A minibinder for mTERF from Musa

Target, mTERF from Musa: MVFRRLGWSEDEFRIAFQRAPLFLLVSEPRMRKMVQFLMEEVKLKASNLSREPRLLMYSLENRLLPRFSVFRMMEAKGLVKDGSERQRTSLVIGMFTCSVRTFLEKYVRRYSEVAPELMNVYNGRVH

Starting binder: MLEVEIDRDARRAYLYILDENDRVLLSGSAELPSKDDGEDFVFQRVPLSSQSGTTRLRFPLFFQ

Here is the predicted structure of the unmutated complex.
Amino acid sequence: MVFRRLGWSEDEFRIAFQRAPLFLLVSEPRMRKMVQFLMEEVKLKASNLSREPRLLMYSLENRLLPRFSVFRMMEAKGLVKDGSERQRTSLVIGMFTCSVRTFLEKYVRRYSEVAPELMNVYNGRVH
Amino acid sequence: MLEVEIDRDARRAYLYILDENDRVLLSGSAELPSKDDGEDFVFQRVPLSSQSGTTRLRFPLFFQ
């Protein structure tokens, strides 16, 4: 059911299974919530999810939401270059998948002078 | 049908996609995340009670 709602082909499922088979240990209700967020709010395609199935396994509340709030603030402040869908997708996936240390260094502290709001937005979502 | 074998001594999970006749269509494995892993993974379908040995679980596939 969730796979069919994702629009994954059989090959896309095989890619996801090969890359990170533990995604199948996420419950069905959680999987539906994660898919809804990633495809409807973040605007990822099904093929993006099949190539990075770790996105389905992360904490929504402790990882994806705080990091996405920073991404949206960066967009609003003009800190996200180039409007190509591929570059936007690559950036947001990289922001979701990197370590906390890398995330803070590259996206929050790096822009602290021109966008001090990024730390406040991130901290407001971490809880 | 998904069959999962958790081998806590090897710290690996083995996963098998089965057809309706219990024939294996796909198999794979992954290292179990450590408790100090920084990746924030959340799994609801895996019991954490056993200290050693092998646990075998079966689940319906969501996408069938």

All structures and effects on binding described here are computed, not measured.

Round 1. The L26W/Q64L variant is predicted to keep about the affinity of the template, the best design so far and here the starting binder. On the binder's third strand, Trp26 covers target Phe13, Arg14 and Phe17 as leucine did, and also reaches Glu10. At the C-terminus, Leu64 forms a backbone hydrogen bond with target Arg5. The added contacts bring no clear advantage, and neither mutation is kept.

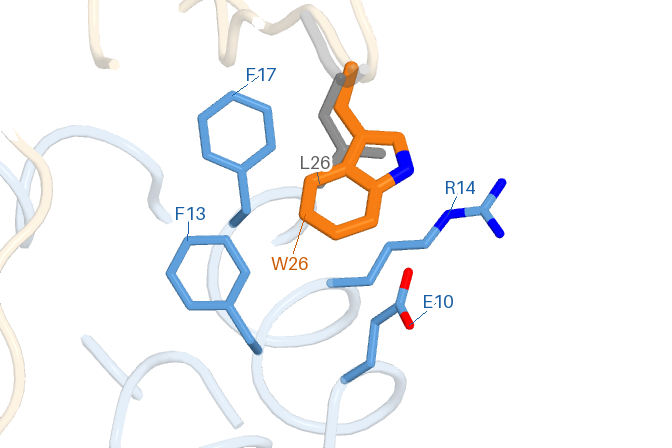
L26W beside target Glu10, Phe13, Arg14 and Phe17, with the old side chain gray, the new one orange and target residues blue. The close-ups each come from a single predicted structure, whose polar contacts are dashed; some don't hold up in repeat predictions, and the text doesn't count them.

Round 2. For L26Q/F43I/F63Y, the predicted outcome is little change in affinity. Gln26 gives up target Phe13 but hydrogen bonds to the backbone of Arg14. In the binder's long loop, Ile43 holds target Leu25 but loses Leu22 and Met57, while Tyr63 in the tail keeps target Phe3 and loses Phe13. New packing elsewhere, including binder Leu15 on target Leu25, may offset these losses. The template stands.

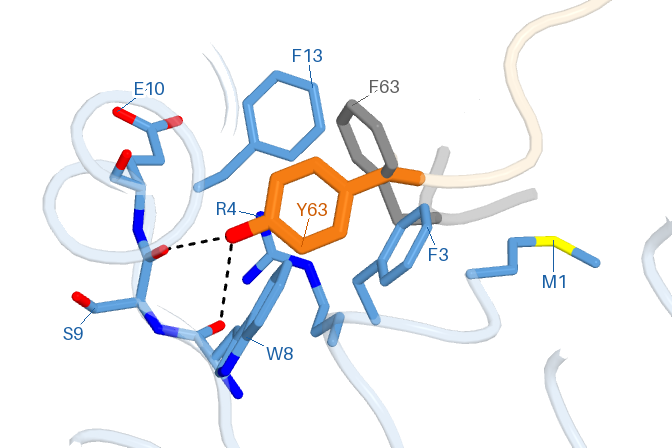
F63Y with target Met1, Phe3, Arg4, Trp8, Ser9, Glu10 and Phe13.

Round 3. Versus the template, L2F is predicted to bind better. This first-strand position rests on target Leu24 before and after, and binder Leu15 now joins it there. The broader ring probably covers this exposed hydrophobic side chain more fully. L2F enters the template.

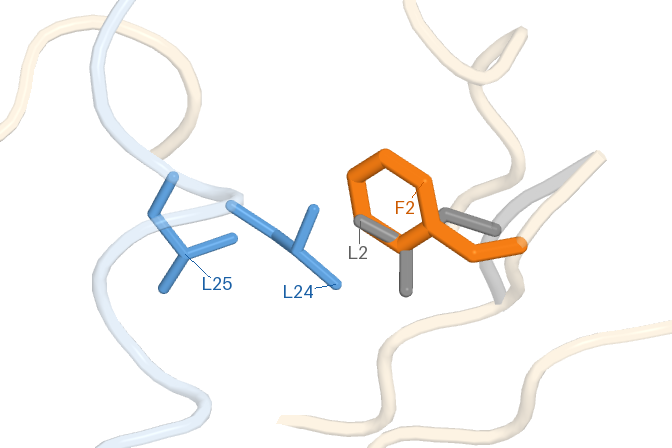
L2F with target Leu24 and Leu25.

Round 4. The F2W/P33I variant is expected to lose much affinity. Trp2 extends from target Leu24 to Leu25, Ile33 loses the proline's faint contact with target Leu22, and the backbone of binder Glu39 releases target Arg63. The indole may be too bulky, or the loop may need proline's rigidity; the two effects cannot be separated. Both mutations are dropped.

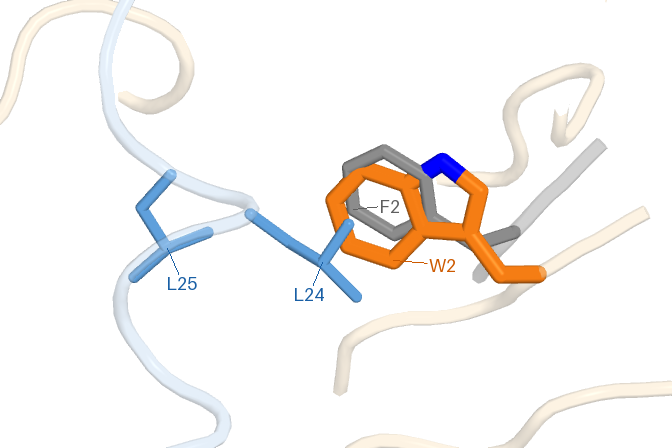
F2W with target Leu24 and Leu25.

Round 5. For L15W, the prediction is a large loss of affinity. Leu15, on the second strand, sits against target Phe17, Pro21 and Leu24. Tryptophan keeps the first two but loses Leu24, while binder Val4 and Ala30 come away from target Leu25 and Leu22. The large indole seems to unsettle the packing of the neighboring strands, so leucine stays.

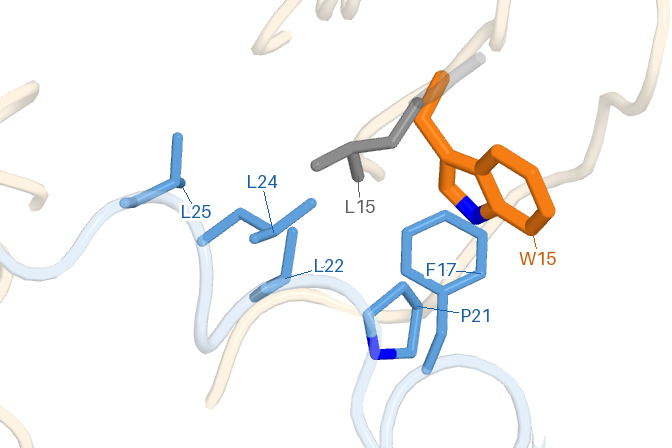
L15W with target Phe17, Pro21, Leu22, Leu24 and Leu25.

Round 6. Compared with the template, Q64E is predicted to bind about equally well. The terminal glutamine has no stable partner, and glutamate only grazes target Arg5. Opposite charges probably gain little at an exposed chain end. The mutation is not adopted.

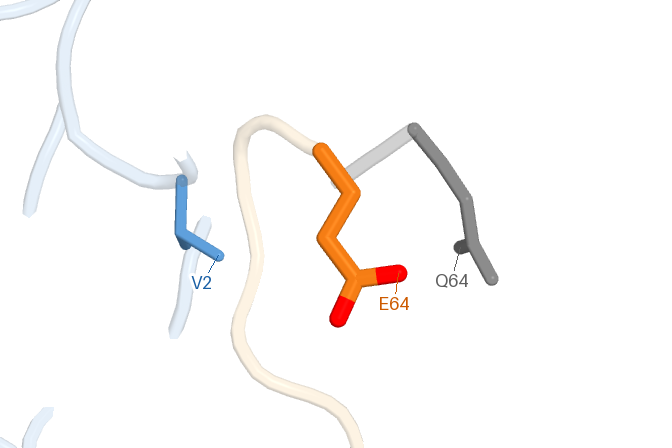
Q64E near target Val2, with the old binder superimposed on the new pose.

Round 7. The T55V variant is predicted to lose affinity. Neither residue at this fourth-strand position makes lasting contact with the target, and the contacts do not explain the loss. Valine has threonine's shape without its hydroxyl, which may matter within the binder itself. Thr55 is retained.

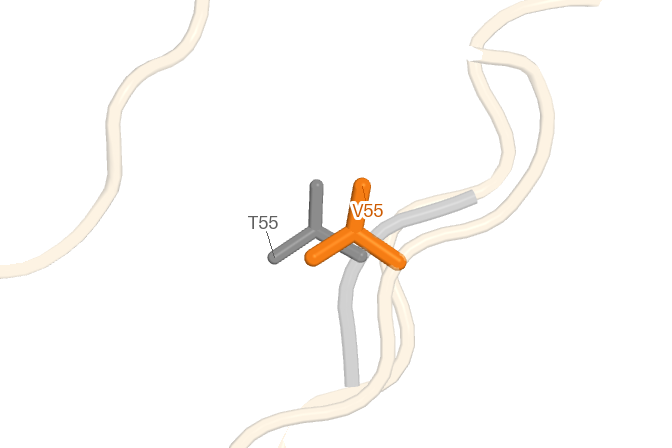
T55V, with no target residue close enough to be drawn.

Round 8. For L26R/E39D/Q44D, the computed outcome is a gain of affinity. Arg26 still packs on target Arg14 and Phe17, although it brings like charges together. The shorter Asp39 loses glutamate's salt bridge to target Arg54 and its hydrogen bonds to Tyr58 and Arg63. Asp44 preserves the backbone pairing with target Leu25 and the hydrogen bonds to Ser27, and places a negative charge beside Arg30, on which binder Val42 now packs. That charge could be favorable, but no mutation can be credited alone. All three enter the template.

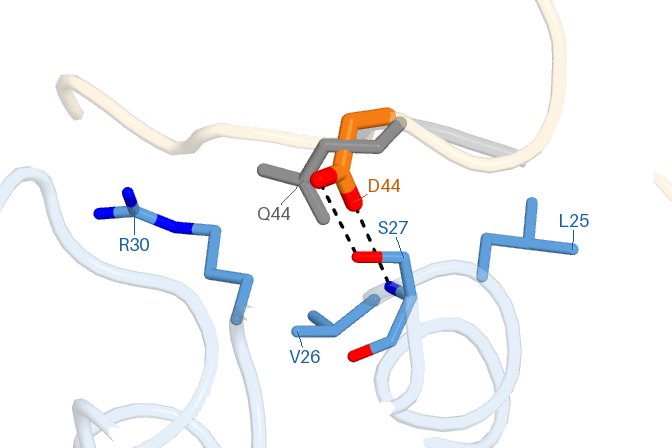
Q44D with target Leu25, Val26, Ser27 and Arg30.

Round 9. Against the template, L15Y/V46D is expected to bind about as well. Tyr15 keeps target Phe17 but trades Pro21 and Leu24 for Phe13, and Asp46 loses valine's contact with target Leu25. The pose shifts, taking binder Phe2 to target Phe13, Val4 to Leu24 and Ile6 to Leu22. The sheet apparently finds an alternative fit on the same hydrophobic surface. Neither mutation is carried forward.

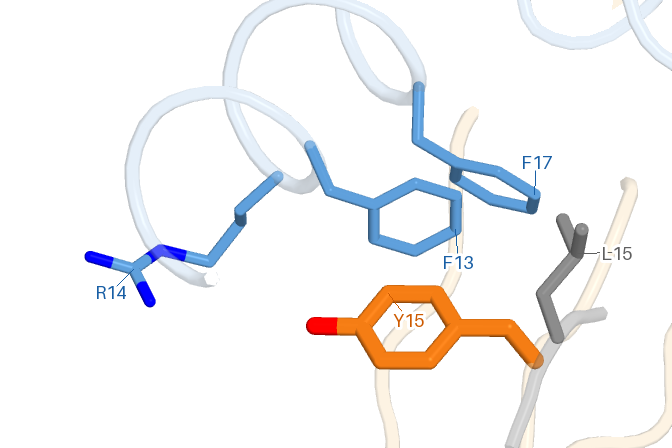
L15Y with target Phe13, Arg14 and Phe17, with the old binder superimposed on the new pose.

Round 10. The D44A/R45H variant is predicted to bind far more weakly. In the template, both loop residues pair backbone to backbone with target Leu25, with further hydrogen bonds from Asp44 to target Ser27 and from Arg45 to the backbone of target Leu24 and Val26. Ala44 and His45 retain some packing but none of these bonds. Even the main-chain bonds vanish, which suggests that one or both original side chains hold the loop in place. Asp44 and Arg45 stay.

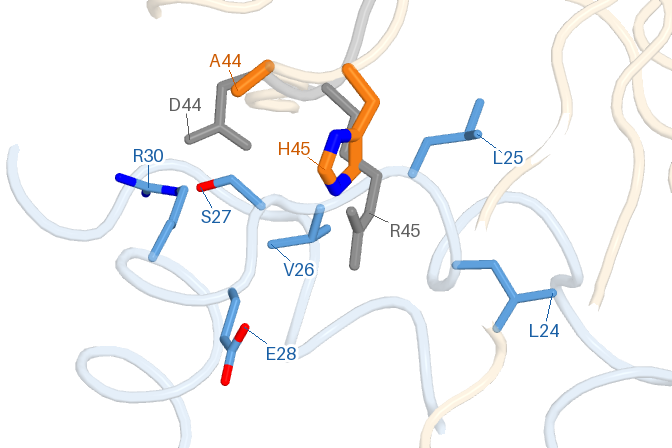
D44A/R45H with target Leu24, Leu25, Val26, Ser27, Glu28 and Arg30.

Round 11. For Q64E, now tested on the newer template, the prediction is essentially unchanged affinity. This time the glutamate brushes target Arg4, again without a salt bridge, and binder Phe62 picks up target Met31. The terminus appears to have no fixed partner, and the template is unchanged.

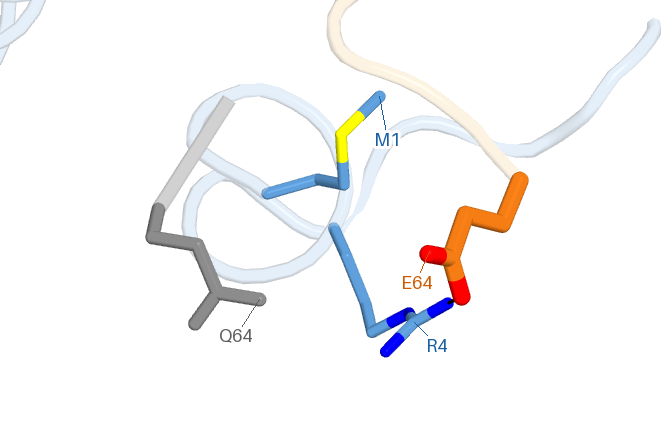
Q64E near target Met1 and Arg4, with the old binder superimposed on the new pose.

Round 12. Versus the template, F41A is predicted to bind worse. In the long loop, Phe41 lies against target Arg54, Met57 and Tyr58, whose long or aromatic side chains suit a flat ring. Alanine only just reaches Met57. No other contact changes, so the missing ring is the likely cause, and Phe41 is kept.

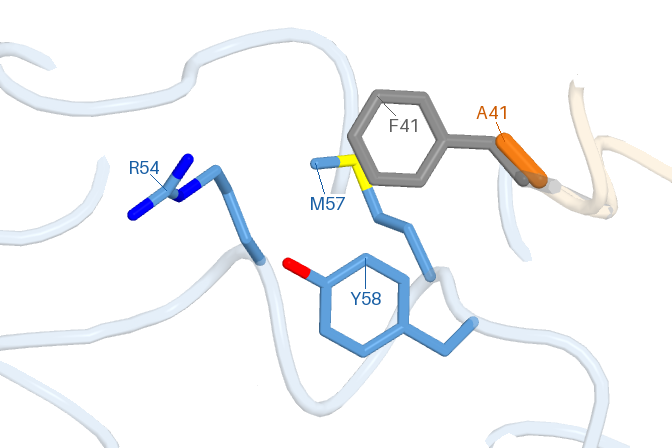
F41A with target Arg54, Met57 and Tyr58.

Round 13. The V4Y/F43Y variant is expected to suffer a large loss of affinity. Tyr4 still meets target Leu25, and Tyr43 still meets target Leu22, Leu25 and Met57, so the contacts alone give no explanation. Crowding at position 4 or a hydroxyl buried among nonpolar groups at position 43 could be responsible. Both mutations are discarded.

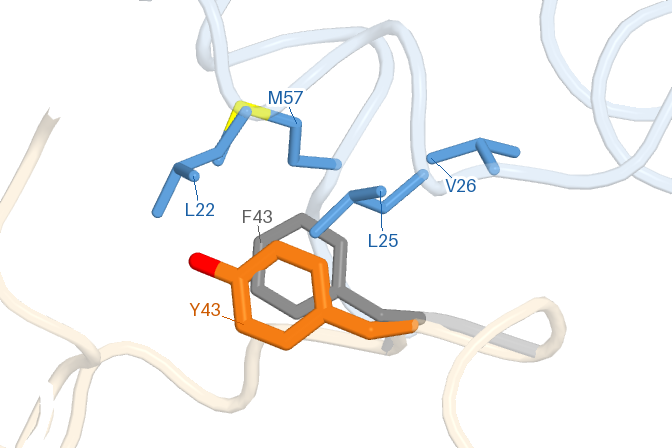
F43Y with target Leu22, Leu25, Val26 and Met57.

Round 14. For Q64V, the predicted affinity is about the same. Valine makes only glancing contact with target Val2 and Arg5, where glutamine had no steady contact. A nonpolar terminus seems to offer no more than a charged one, and Gln64 remains.

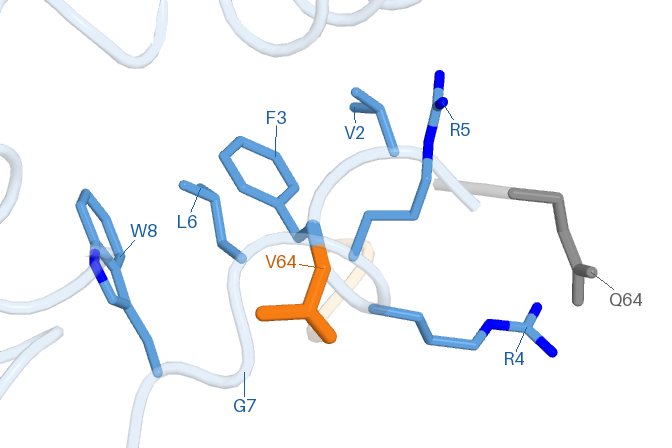
Q64V near target Val2 through Trp8, with the old binder superimposed on the new pose.

Round 15. Relative to the template, E31D/L48T is predicted to bind worse. On the third strand, Asp31 skims target Leu22 much as glutamate did, while Thr48 in the loop loses leucine's slight contact with target Leu25. Such marginal changes hardly explain the result, though aspartate's poor preference for strands may contribute. Neither mutation is kept.

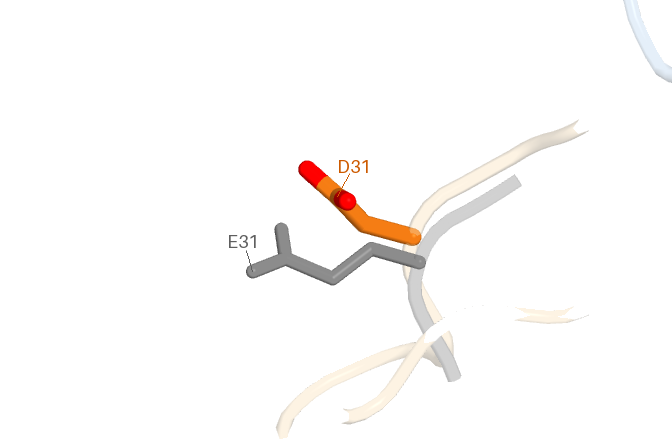
E31D, with no target residue close enough to be drawn.

Round 16. The A30F variant is predicted to lose a great deal of affinity. Ala30, on the third strand, packs on target Leu22. Phenylalanine adds target Ala20 and Pro21, and binder Asp39 gains a salt bridge to target Arg63. Despite these additions, the ring probably intrudes where the sheet needs to lie close to the target. Alanine stays.

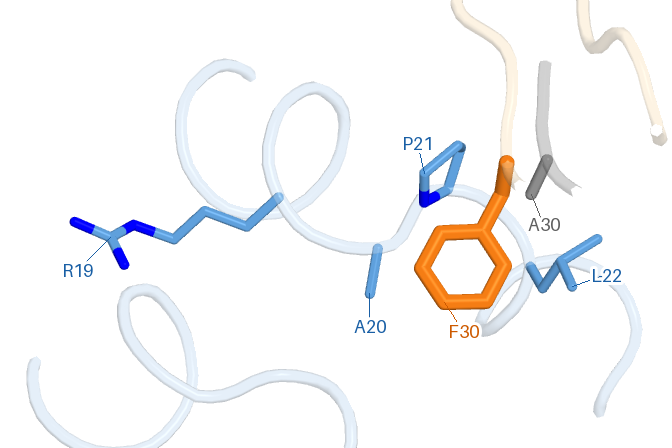
A30F with target Arg19, Ala20, Pro21 and Leu22.

Round 17. For G38D/L57V, the predicted outcome is higher affinity. Gly38 in the long loop scarcely meets target Arg63. Asp38 bonds to that arginine through its backbone, packs on target Ser99 and Val100, and hydrogen bonds to the Val100 backbone. Position 57, on the fourth strand, has no steady target contact with either side chain, and binder Val46 loses target Leu25. The new polar anchor is a plausible source of the gain, although it is not tested alone. Both mutations enter the template.

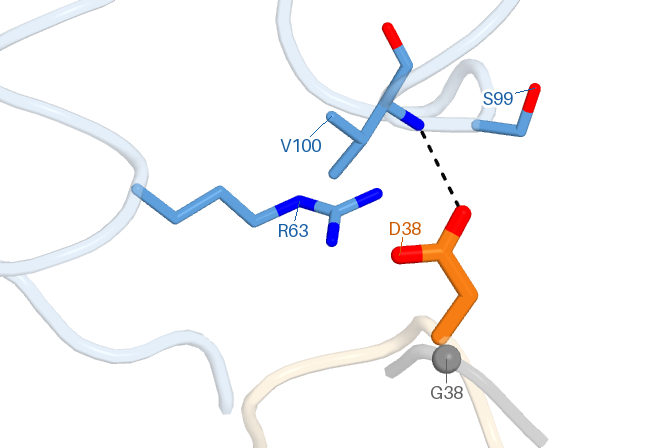
G38D with target Arg63, Ser99 and Val100.

Round 18. Versus the template, D38E/D39N/L48F is predicted to bind worse. Glu38 and Asn39 keep their backbone hydrogen bonds to target Arg63, but the longer glutamate loses target Ser99 and Val100, and asparagine removes a negative charge near the arginine. Phe48 packs on target Leu25, which leucine only brushed. The polar losses may outweigh that packing, and the template is retained.

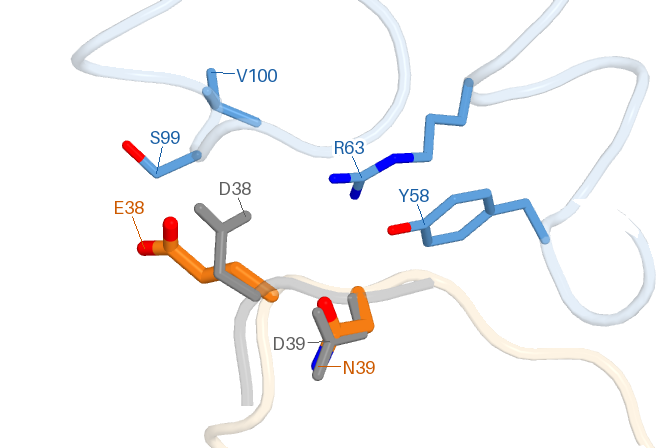
D38E/D39N with target Tyr58, Arg63, Ser99 and Val100.

The best design is the template from round 17, carrying L2F/L26R/G38D/E39D/Q44D/L57V. It is predicted to bind far better than the starting binder, and its interface is modelled with confidence.

Final binder: MFEVEIDRDARRAYLYILDENDRVLRSGSAELPSKDDDDDFVFDRVPLSSQSGTTRVRFPLFFQ

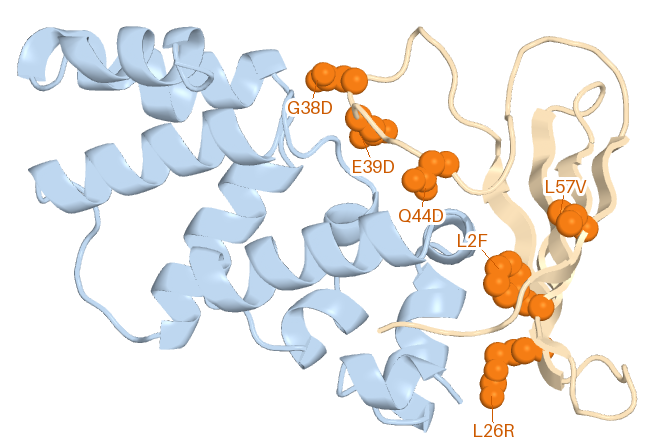
The final complex, with the target pale blue, the binder pale orange and side chains that differ from the start as orange spheres.

The predictions favor a closely fitted nonpolar sheet over target Phe13, Phe17, Pro21, Leu22, Leu24 and Leu25. On the binder, that means phenylalanine at position 2, aliphatic residues at 4, 15 and 17, and alanine at 30. Position 26 accepts varied side chains that can lie along target Arg14 and Phe17. The binder's tail adds hydrophobic contacts through Leu61, Phe62 and Phe63, while position 64 is indifferent to the substitutions tried.

In the binder's long loop, the predictions favor aromatic packing framed by hydrogen bonds. Phe41 covers target Arg54, Met57 and Tyr58, and Phe43 sits among target Leu22, Leu25, Val26 and Met57. Asp40 and Val42 pair with the backbone of target Ser59 and Met57, while Asp44 and Arg45 secure the target segment from Leu24 to Ser27. Aspartates at 38 to 40 suit the region around target Arg63, with Asp38 reaching Val100.

The predictions argue against tryptophan at binder position 15, phenylalanine at 30, removal of the Phe41 ring and valine in place of Thr55. They also disfavor the combinations F2W/P33I, V4Y/F43Y, D44A/R45H, E31D/L48T and D38E/D39N/L48F, whose members are not tested singly. On this target, extra bulk is often predicted to be costly even when it adds contacts.